# A nanobody against a Pseudomonadota thioredoxin family protein

The starting nanobody lies across a β-strand of its target, a thioredoxin family protein from Pseudomonadota, using all three CDRs and part of its framework. The structures and binding outcomes here are all computer predictions, not measurements.

Target: MEPLNVILLVQAHCAFCESAKAMLVRLSADYPLSVFTLPLESEVGQEIAAKHGILFAPGILVNGEALCYGRPSERKLRREFERRFKTSEQ

Starting nanobody: QVQLVESGGGLVQAGGSLRLSCAASGSISSNHPVGWYRQAPGKQRELVAAILGGNLLIYADSVKGRFTLSRDNAKNTVYLQMNSLKPEDTAVYYCNVQNIGDYWGQGTQVTVSS

Modelled complex:
């Protein structure tokens, strides 16, 4: 089963970023995730954010598509991962 | 835990090439993104290239077309082929392995003279 590619855009001193990291750790126990974390302020981070309209950390992309940014929700992340793995089984 | 060893750095004239290697000594899987970062004196560390799960490749615009990232799973090693090197590529290059947490190598110096 191929992993979902998750890009997590973060910044220093960001409580929501730490929450998003913790949520992704818990979700990785249930779903095969390839999580790549990089600073939103980096050259590549800014390029991704600009392309996808991500305004604030944390930014979360799944398989190259923006999923959300700002305050994270573990329930929404779980629902989205569940949907994507159900779709790939078809 | 994962230990990373970078190699292949050195001094090269502008226009030249180098190949960096990052060998991992712990268990890593195709779910573990591997990236190359660089840090020039007085600058922040910046992402140069990364390979994600499913072999998805990311390059900084400043190196796109000149640098090529590849992975040898049998050797647990990632390579960064750097062509058409410029003085502004001078930096310490670090290998990074992620899966929620971070593992970093000690870095390898690349110096490009004009």
């Amino acid at each position: 089963m191929e992993p979902l590619n998750v890009i997590l855009l973060v910044q220093a001193h960001c409580a929501f970023c730490e929450s998003a990291k913790a949520m992704l750790v818990r979700l990785s126990a249930d779903y095969p995730l390839s999580v790549f974390t990089l600073p939103l302020e980096s050259e590549v981070g800014q390029e991704i954010a600009a392309k996808h309209g991500i305004l604030f950390a944390p930014g979360i992309l799944v398989n190259g598509e923006a999923l959300c940014y700002g305050r994270p929700s573990e329930r929404k992340l779980r629902r989205e991962f569940e949907r994507r793995f159900k779709t790939s089984e078809q | 835990q994962v230990q990373l060893v970078e190699s292949g750095g050195g001094l090269v004239q502008a226009g030249g090439s180098l190949r960096l290697s990052c060998a991992a000594s712990g268990s890593i899987s195709s779910n573990h993104p591997v990236g190359w970062y660089r840090q020039a004196p007085g600058k922040q560390r910046e992402l140069v290239a990364a390979i994600l799960g499913g072999n998805l490749l990311i390059y900084a615009d400043s190196v796109k077309g000149r640098f090529t990232l590849s992975r040898d799973n049998a050797k647990n090693t990632v390579y960064l082929q750097m062509n058409s090197l410029k003085p502004e590529d001078t930096a310490v290059y670090y290998c990074n392995v992620q899966n929620i947490g971070d593992y970093w190598g000690q870095g390898t110096q690349v110096t490009v003279s004009s």

Numbering is sequential along each chain, with no antibody scheme. Binder P33, L47, A50, L52 and Q98 gather around target F36. CDR2 covers target N5 and I7 on a second strand, CDR3 reaches target V25 on a helix, and the framework passes near target E43 and E47. Each step mutates the current lead, initially this design, and is compared with it.

## CDR1 and CDR2 along the target's strands

The first step is G53S in CDR2, where the glycine backbone hydrogen-bonds to target N5 and S34. Predicted binding is about the same, so the lead stays. Serine adds a side-chain bond to N5 but loses the backbone bond to S34, probably an even trade.

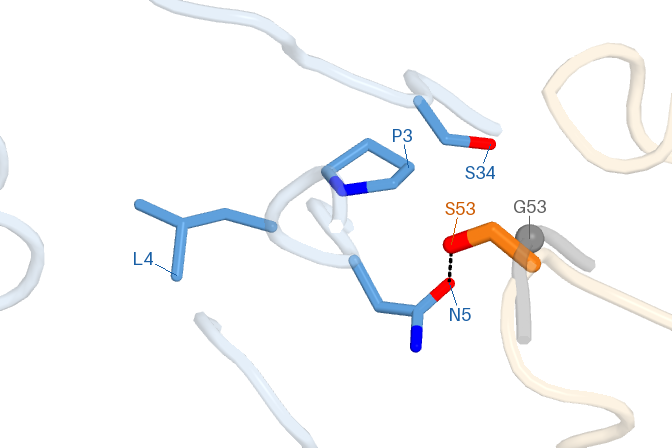
G53S near target P3, N5 and S34, with the old side chain gray, the new one orange and target residues blue. These views use one predicted model apiece and draw its polar contacts as dashes; the text counts only contacts that most of the models share.

P33E replaces the CDR1 proline that rests against target F36. Predicted binding is far weaker, and the model cannot place the binder reliably. A longer, charged side chain may be hard to bury between the loop and the strand.

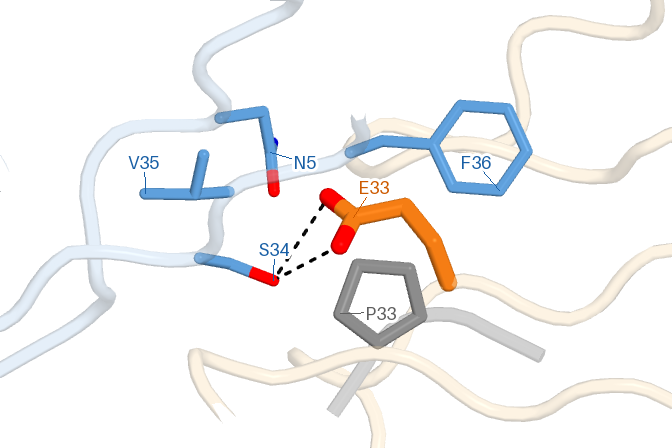
P33E with target N5, S34, V35 and F36.

Y59R changes a CDR2 tyrosine that only grazes target E47. It is level with the lead by the score and is not kept. Arginine also just brushes E47, so the opposite charges apparently never pair well. Nearby, binder I58 gains contact with target I7, and binder D61 a backbone bond to E47.

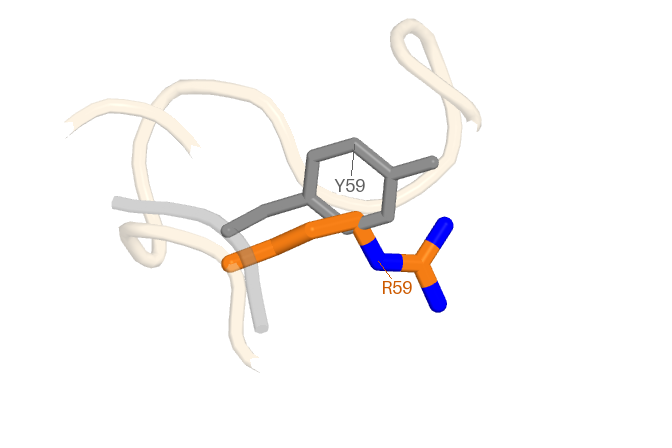
Y59R, with no target residue close enough to be drawn.

P33Y puts an aromatic ring in place of the proline against target F36. This is expected to reduce affinity sharply, and no dependable pose emerges. Ring stacking might sound attractive, but the space probably cannot hold a tyrosine.

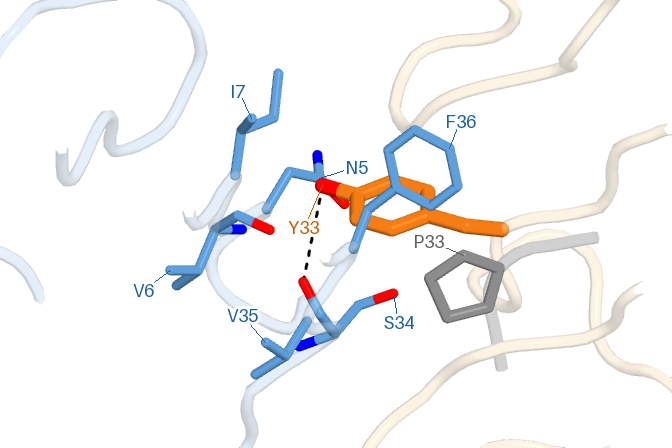
P33Y with target N5, I7, S34 and F36.

## Around F36 and the ends of its strand

Q98N shortens a CDR3 glutamine that lies against target F36 and T37 and hydrogen-bonds to the T37 backbone. The variant is inferior by the score. Asparagine keeps all those contacts, while binder L47 gains target L38 and binder D61 stops packing against target E47. The contacts don't clearly explain the loss, though a shorter reach could strain the fit.

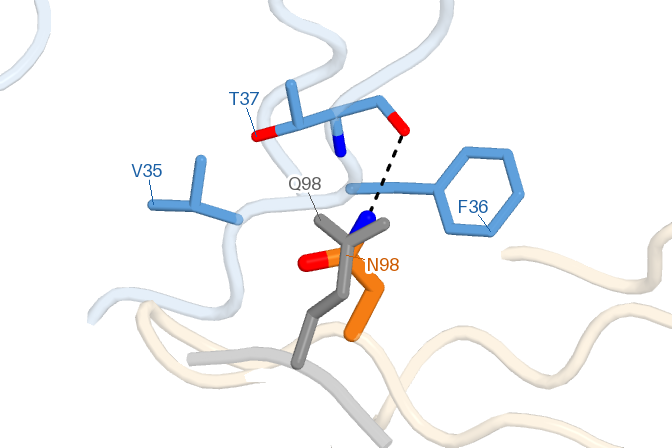
Q98N with target V35, F36 and T37.

N31E alters a CDR1 residue that touches target P3 and bonds through its backbone to target S34. Expected affinity barely moves, and the lead stands. Glutamate retains P3 but loses the S34 bond, which suggests that bond is dispensable.

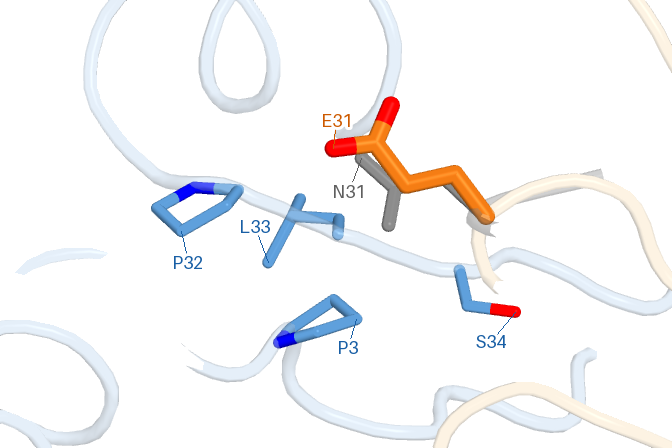
N31E with target P3, P32, L33 and S34.

A50I enlarges a CDR2 alanine in contact with target F36. It is expected neither to help nor to hurt, and is left behind. Isoleucine still meets F36. Binder L47 gains target L38, and binder A60 and D61 reach target E43, but binder G53 loses its bond to target S34. The extra bulk seems to be absorbed by a small shift.

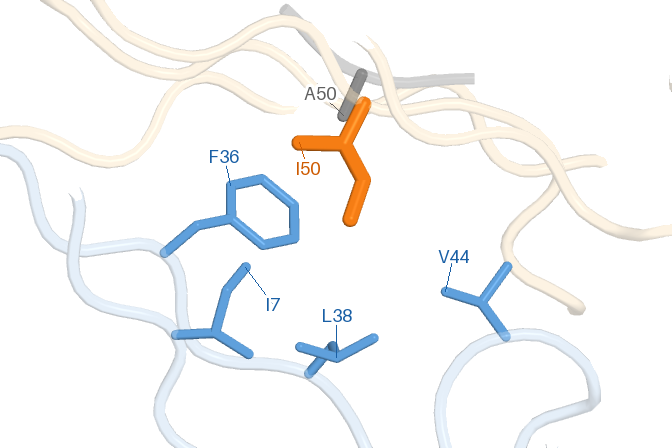
A50I with target I7, F36, L38 and V44.

P33H exchanges the proline on target F36 for histidine. The variant is far inferior by the score, with no trustworthy binding mode. Like glutamate and tyrosine, histidine is larger than proline, so crowding is a plausible common cause.

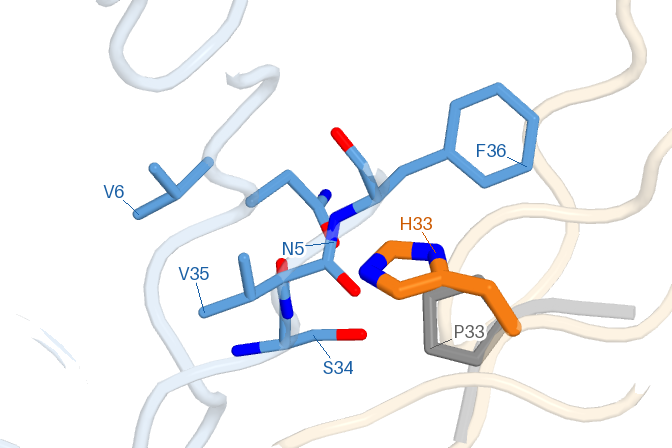
P33H with target N5, S34, V35 and F36.

N31S shrinks the asparagine that contacts target P3 and S34. Predicted binding is essentially unchanged, and the mutation is not adopted. Serine keeps the S34 backbone bond and gives up P3, while binder L47 picks up target L38. Neither of position 31's contacts looks essential on its own.

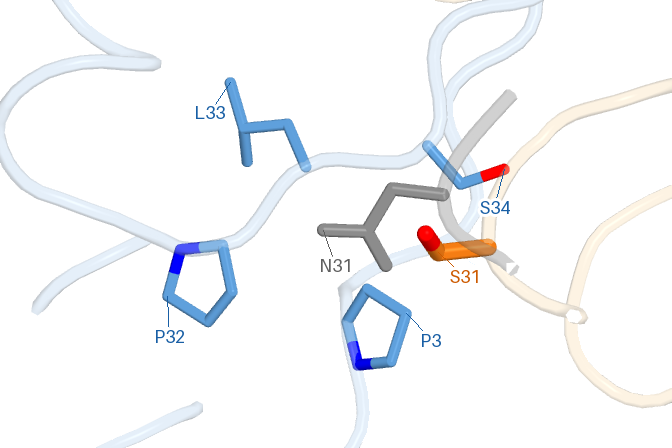
N31S with target P3, P32, L33 and S34.

L52R replaces the CDR2 leucine nestled against target N5, I7 and F36. It is expected to hurt badly, and the model finds no convincing pose. Arginine probably brings too much length and a poorly solvated charge to this largely hydrophobic patch.

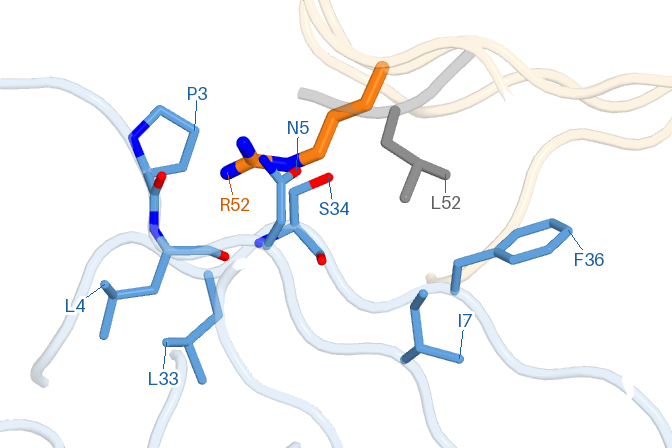
L52R laid onto the earlier design's pose, with target N5, I7, S34 and F36.

## CDR3 and CDR1 between helix and strand

I100V trims the CDR3 isoleucine that touches target V25. The score is about even, so isoleucine stays. Valine makes no lasting target contact, and binder Q98 stops packing against target T37. The original touch on V25 was probably worth little.

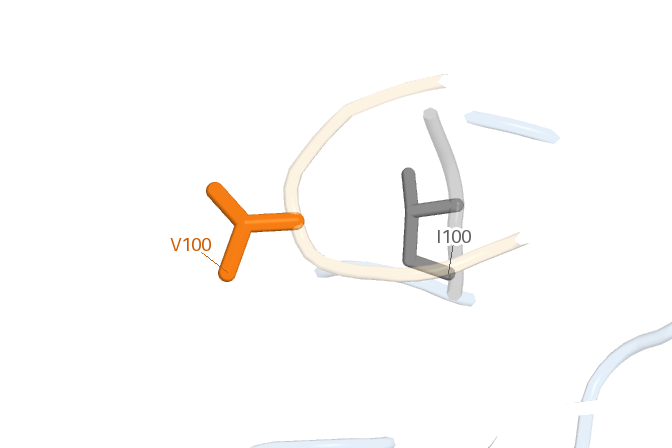
I100V, with the old binder laid onto the new pose and no target residue close enough to be drawn.

P33N swaps the proline against target F36 for a small amide. Predicted binding is stronger, and this becomes the current lead. Asparagine keeps the F36 contact and hydrogen-bonds to target S34 and the backbone of target V35. It seems compact enough to fit where the larger residues did not, while satisfying polar groups along the strand.

The surroundings adjust too. Binder L47 gains target L38, binder I58 gains F36, and the backbone bond to target N5 passes from binder G53 to G54. Binder N31 and Q98 lose their packing against target P3 and T37, respectively.

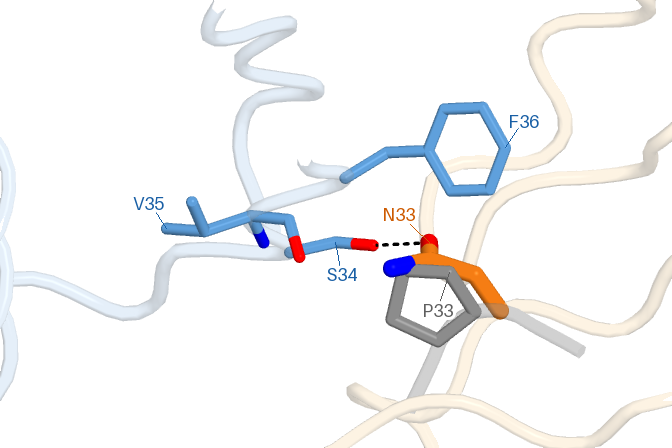
P33N with target S34, V35 and F36.

## The CDR2 turn beside N5

G53P, made on the lead carrying P33N, stiffens a glycine whose backbone bonds to target S34. Predicted binding holds steady, and glycine is retained. Proline lies against target P3 and S34 and makes a backbone bond to target N5. Binder N31, S62 and N99 gain contacts, but binder G54 and L56 both lose N5, so the changes may cancel.

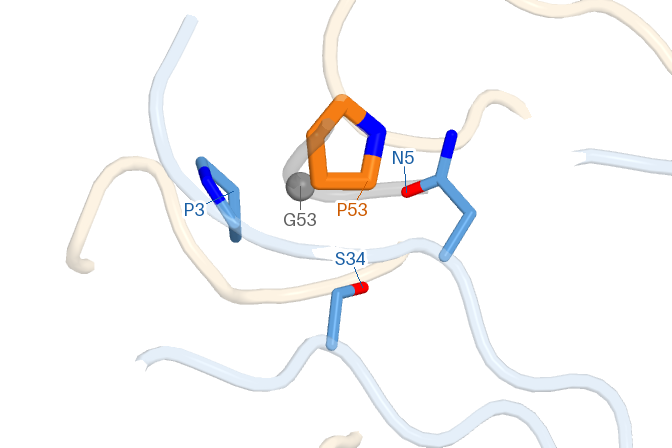
G53P with target P3, N5 and S34.

G54Y adds a large ring at the glycine whose backbone bonds to target N5. This is expected to reduce affinity. Tyrosine finds no stable partner, the bond disappears, and binder L52 and I58 lose their packing against target N5 and F36, respectively. The turn may depend on a backbone shape that glycine adopts easily.

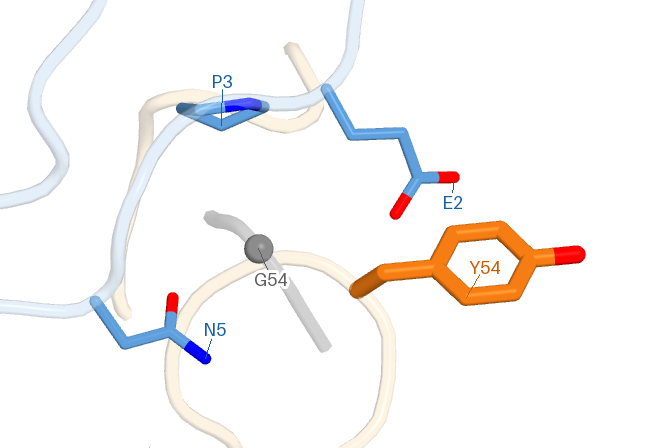
G54Y with target E2, P3 and N5.

L56F enlarges a CDR2 leucine lying against target N5. Predicted binding is weaker. The ring contacts target G64 in a nearby loop instead, although binder G53 regains its backbone bond to N5. Leucine's cover over N5 is probably the more useful contact.

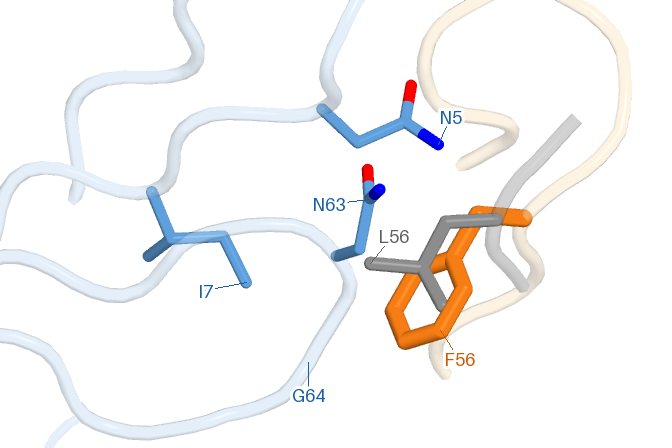
L56F with target N5, I7, N63 and G64.

## The helix face and the strand's start

I100L changes the branching of a CDR3 residue that, in the current lead, has no consistent target contact. The variant is superior by the score and takes over as lead. Leucine settles against target L24 and V25 on the helix and V35 on the strand, and binder N31 regains target P3. Branching one carbon farther from the backbone likely lets it reach a hydrophobic groove that isoleucine and valine fill poorly.

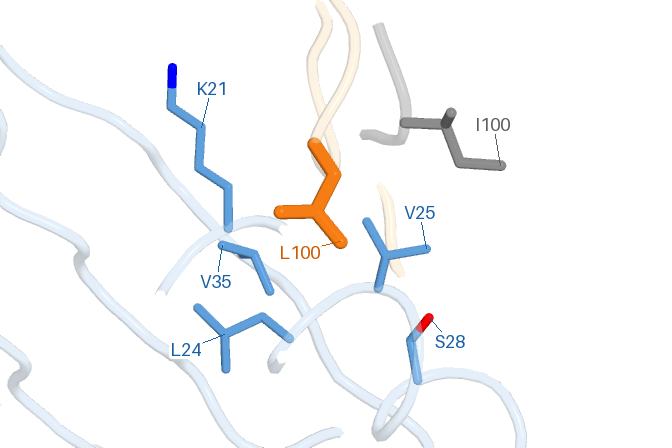
I100L, with the old binder laid onto the new pose, beside target L24, V25 and V35.

N55Y replaces a CDR2 asparagine that only skims target E2 and N5. It is expected to hurt and is dropped. Tyrosine hydrogen-bonds to N5, but binder L52 and G54 lose their hold on that residue, and binder N31 loses target L33. Binder L52 gains target I7 and binder S62 bonds to target E43, apparently too little to offset the disturbed turn.

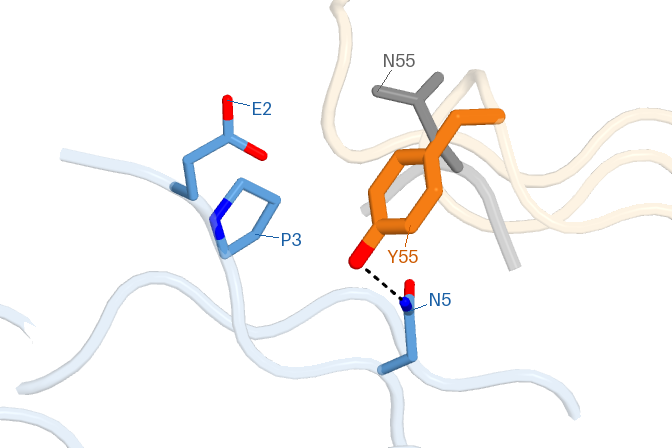
N55Y with target E2, P3 and N5.

## The whole interface

The best design carries P33N and I100L. Its modelled interface is confident, and its predicted binding is far stronger than the starting design's.

Final nanobody: QVQLVESGGGLVQAGGSLRLSCAASGSISSNHNVGWYRQAPGKQRELVAAILGGNLLIYADSVKGRFTLSRDNAKNTVYLQMNSLKPEDTAVYYCNVQNLGDYWGQGTQVTVSS

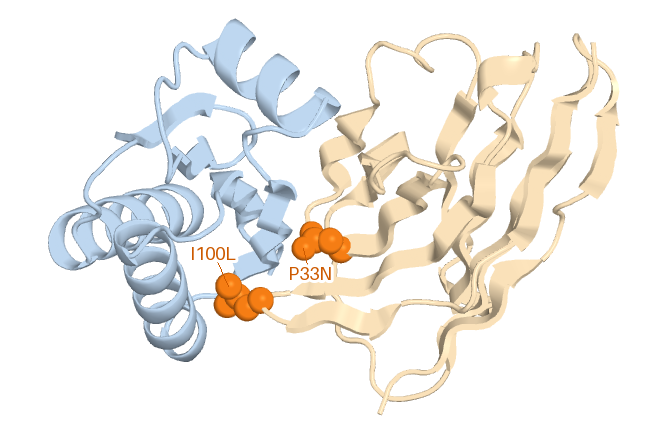
The final complex, with the target pale blue, the binder pale orange and the side chains that differ from the start as orange spheres.

The predictions favor a binder that surrounds target F36 with nonpolar side chains, here L47, A50, L52 and I58, and hydrogen-bonds along the same strand. At binder position 33 they favor a compact amide that reaches target S34 and the V35 backbone, and at 98 a glutamine rather than asparagine for the target T37 backbone. The groove formed by target L24, V25 and V35 suits a leucine at binder 100.

Around target N5, the predictions favor keeping binder G54, N55 and L56, since an aromatic replacement at any of them weakens modelled binding. The costliest changes are larger residues at binder 33 and arginine at 52. Binder positions 31, 50, 53 and 59 tolerate the substitutions tried, but offer no predicted gain.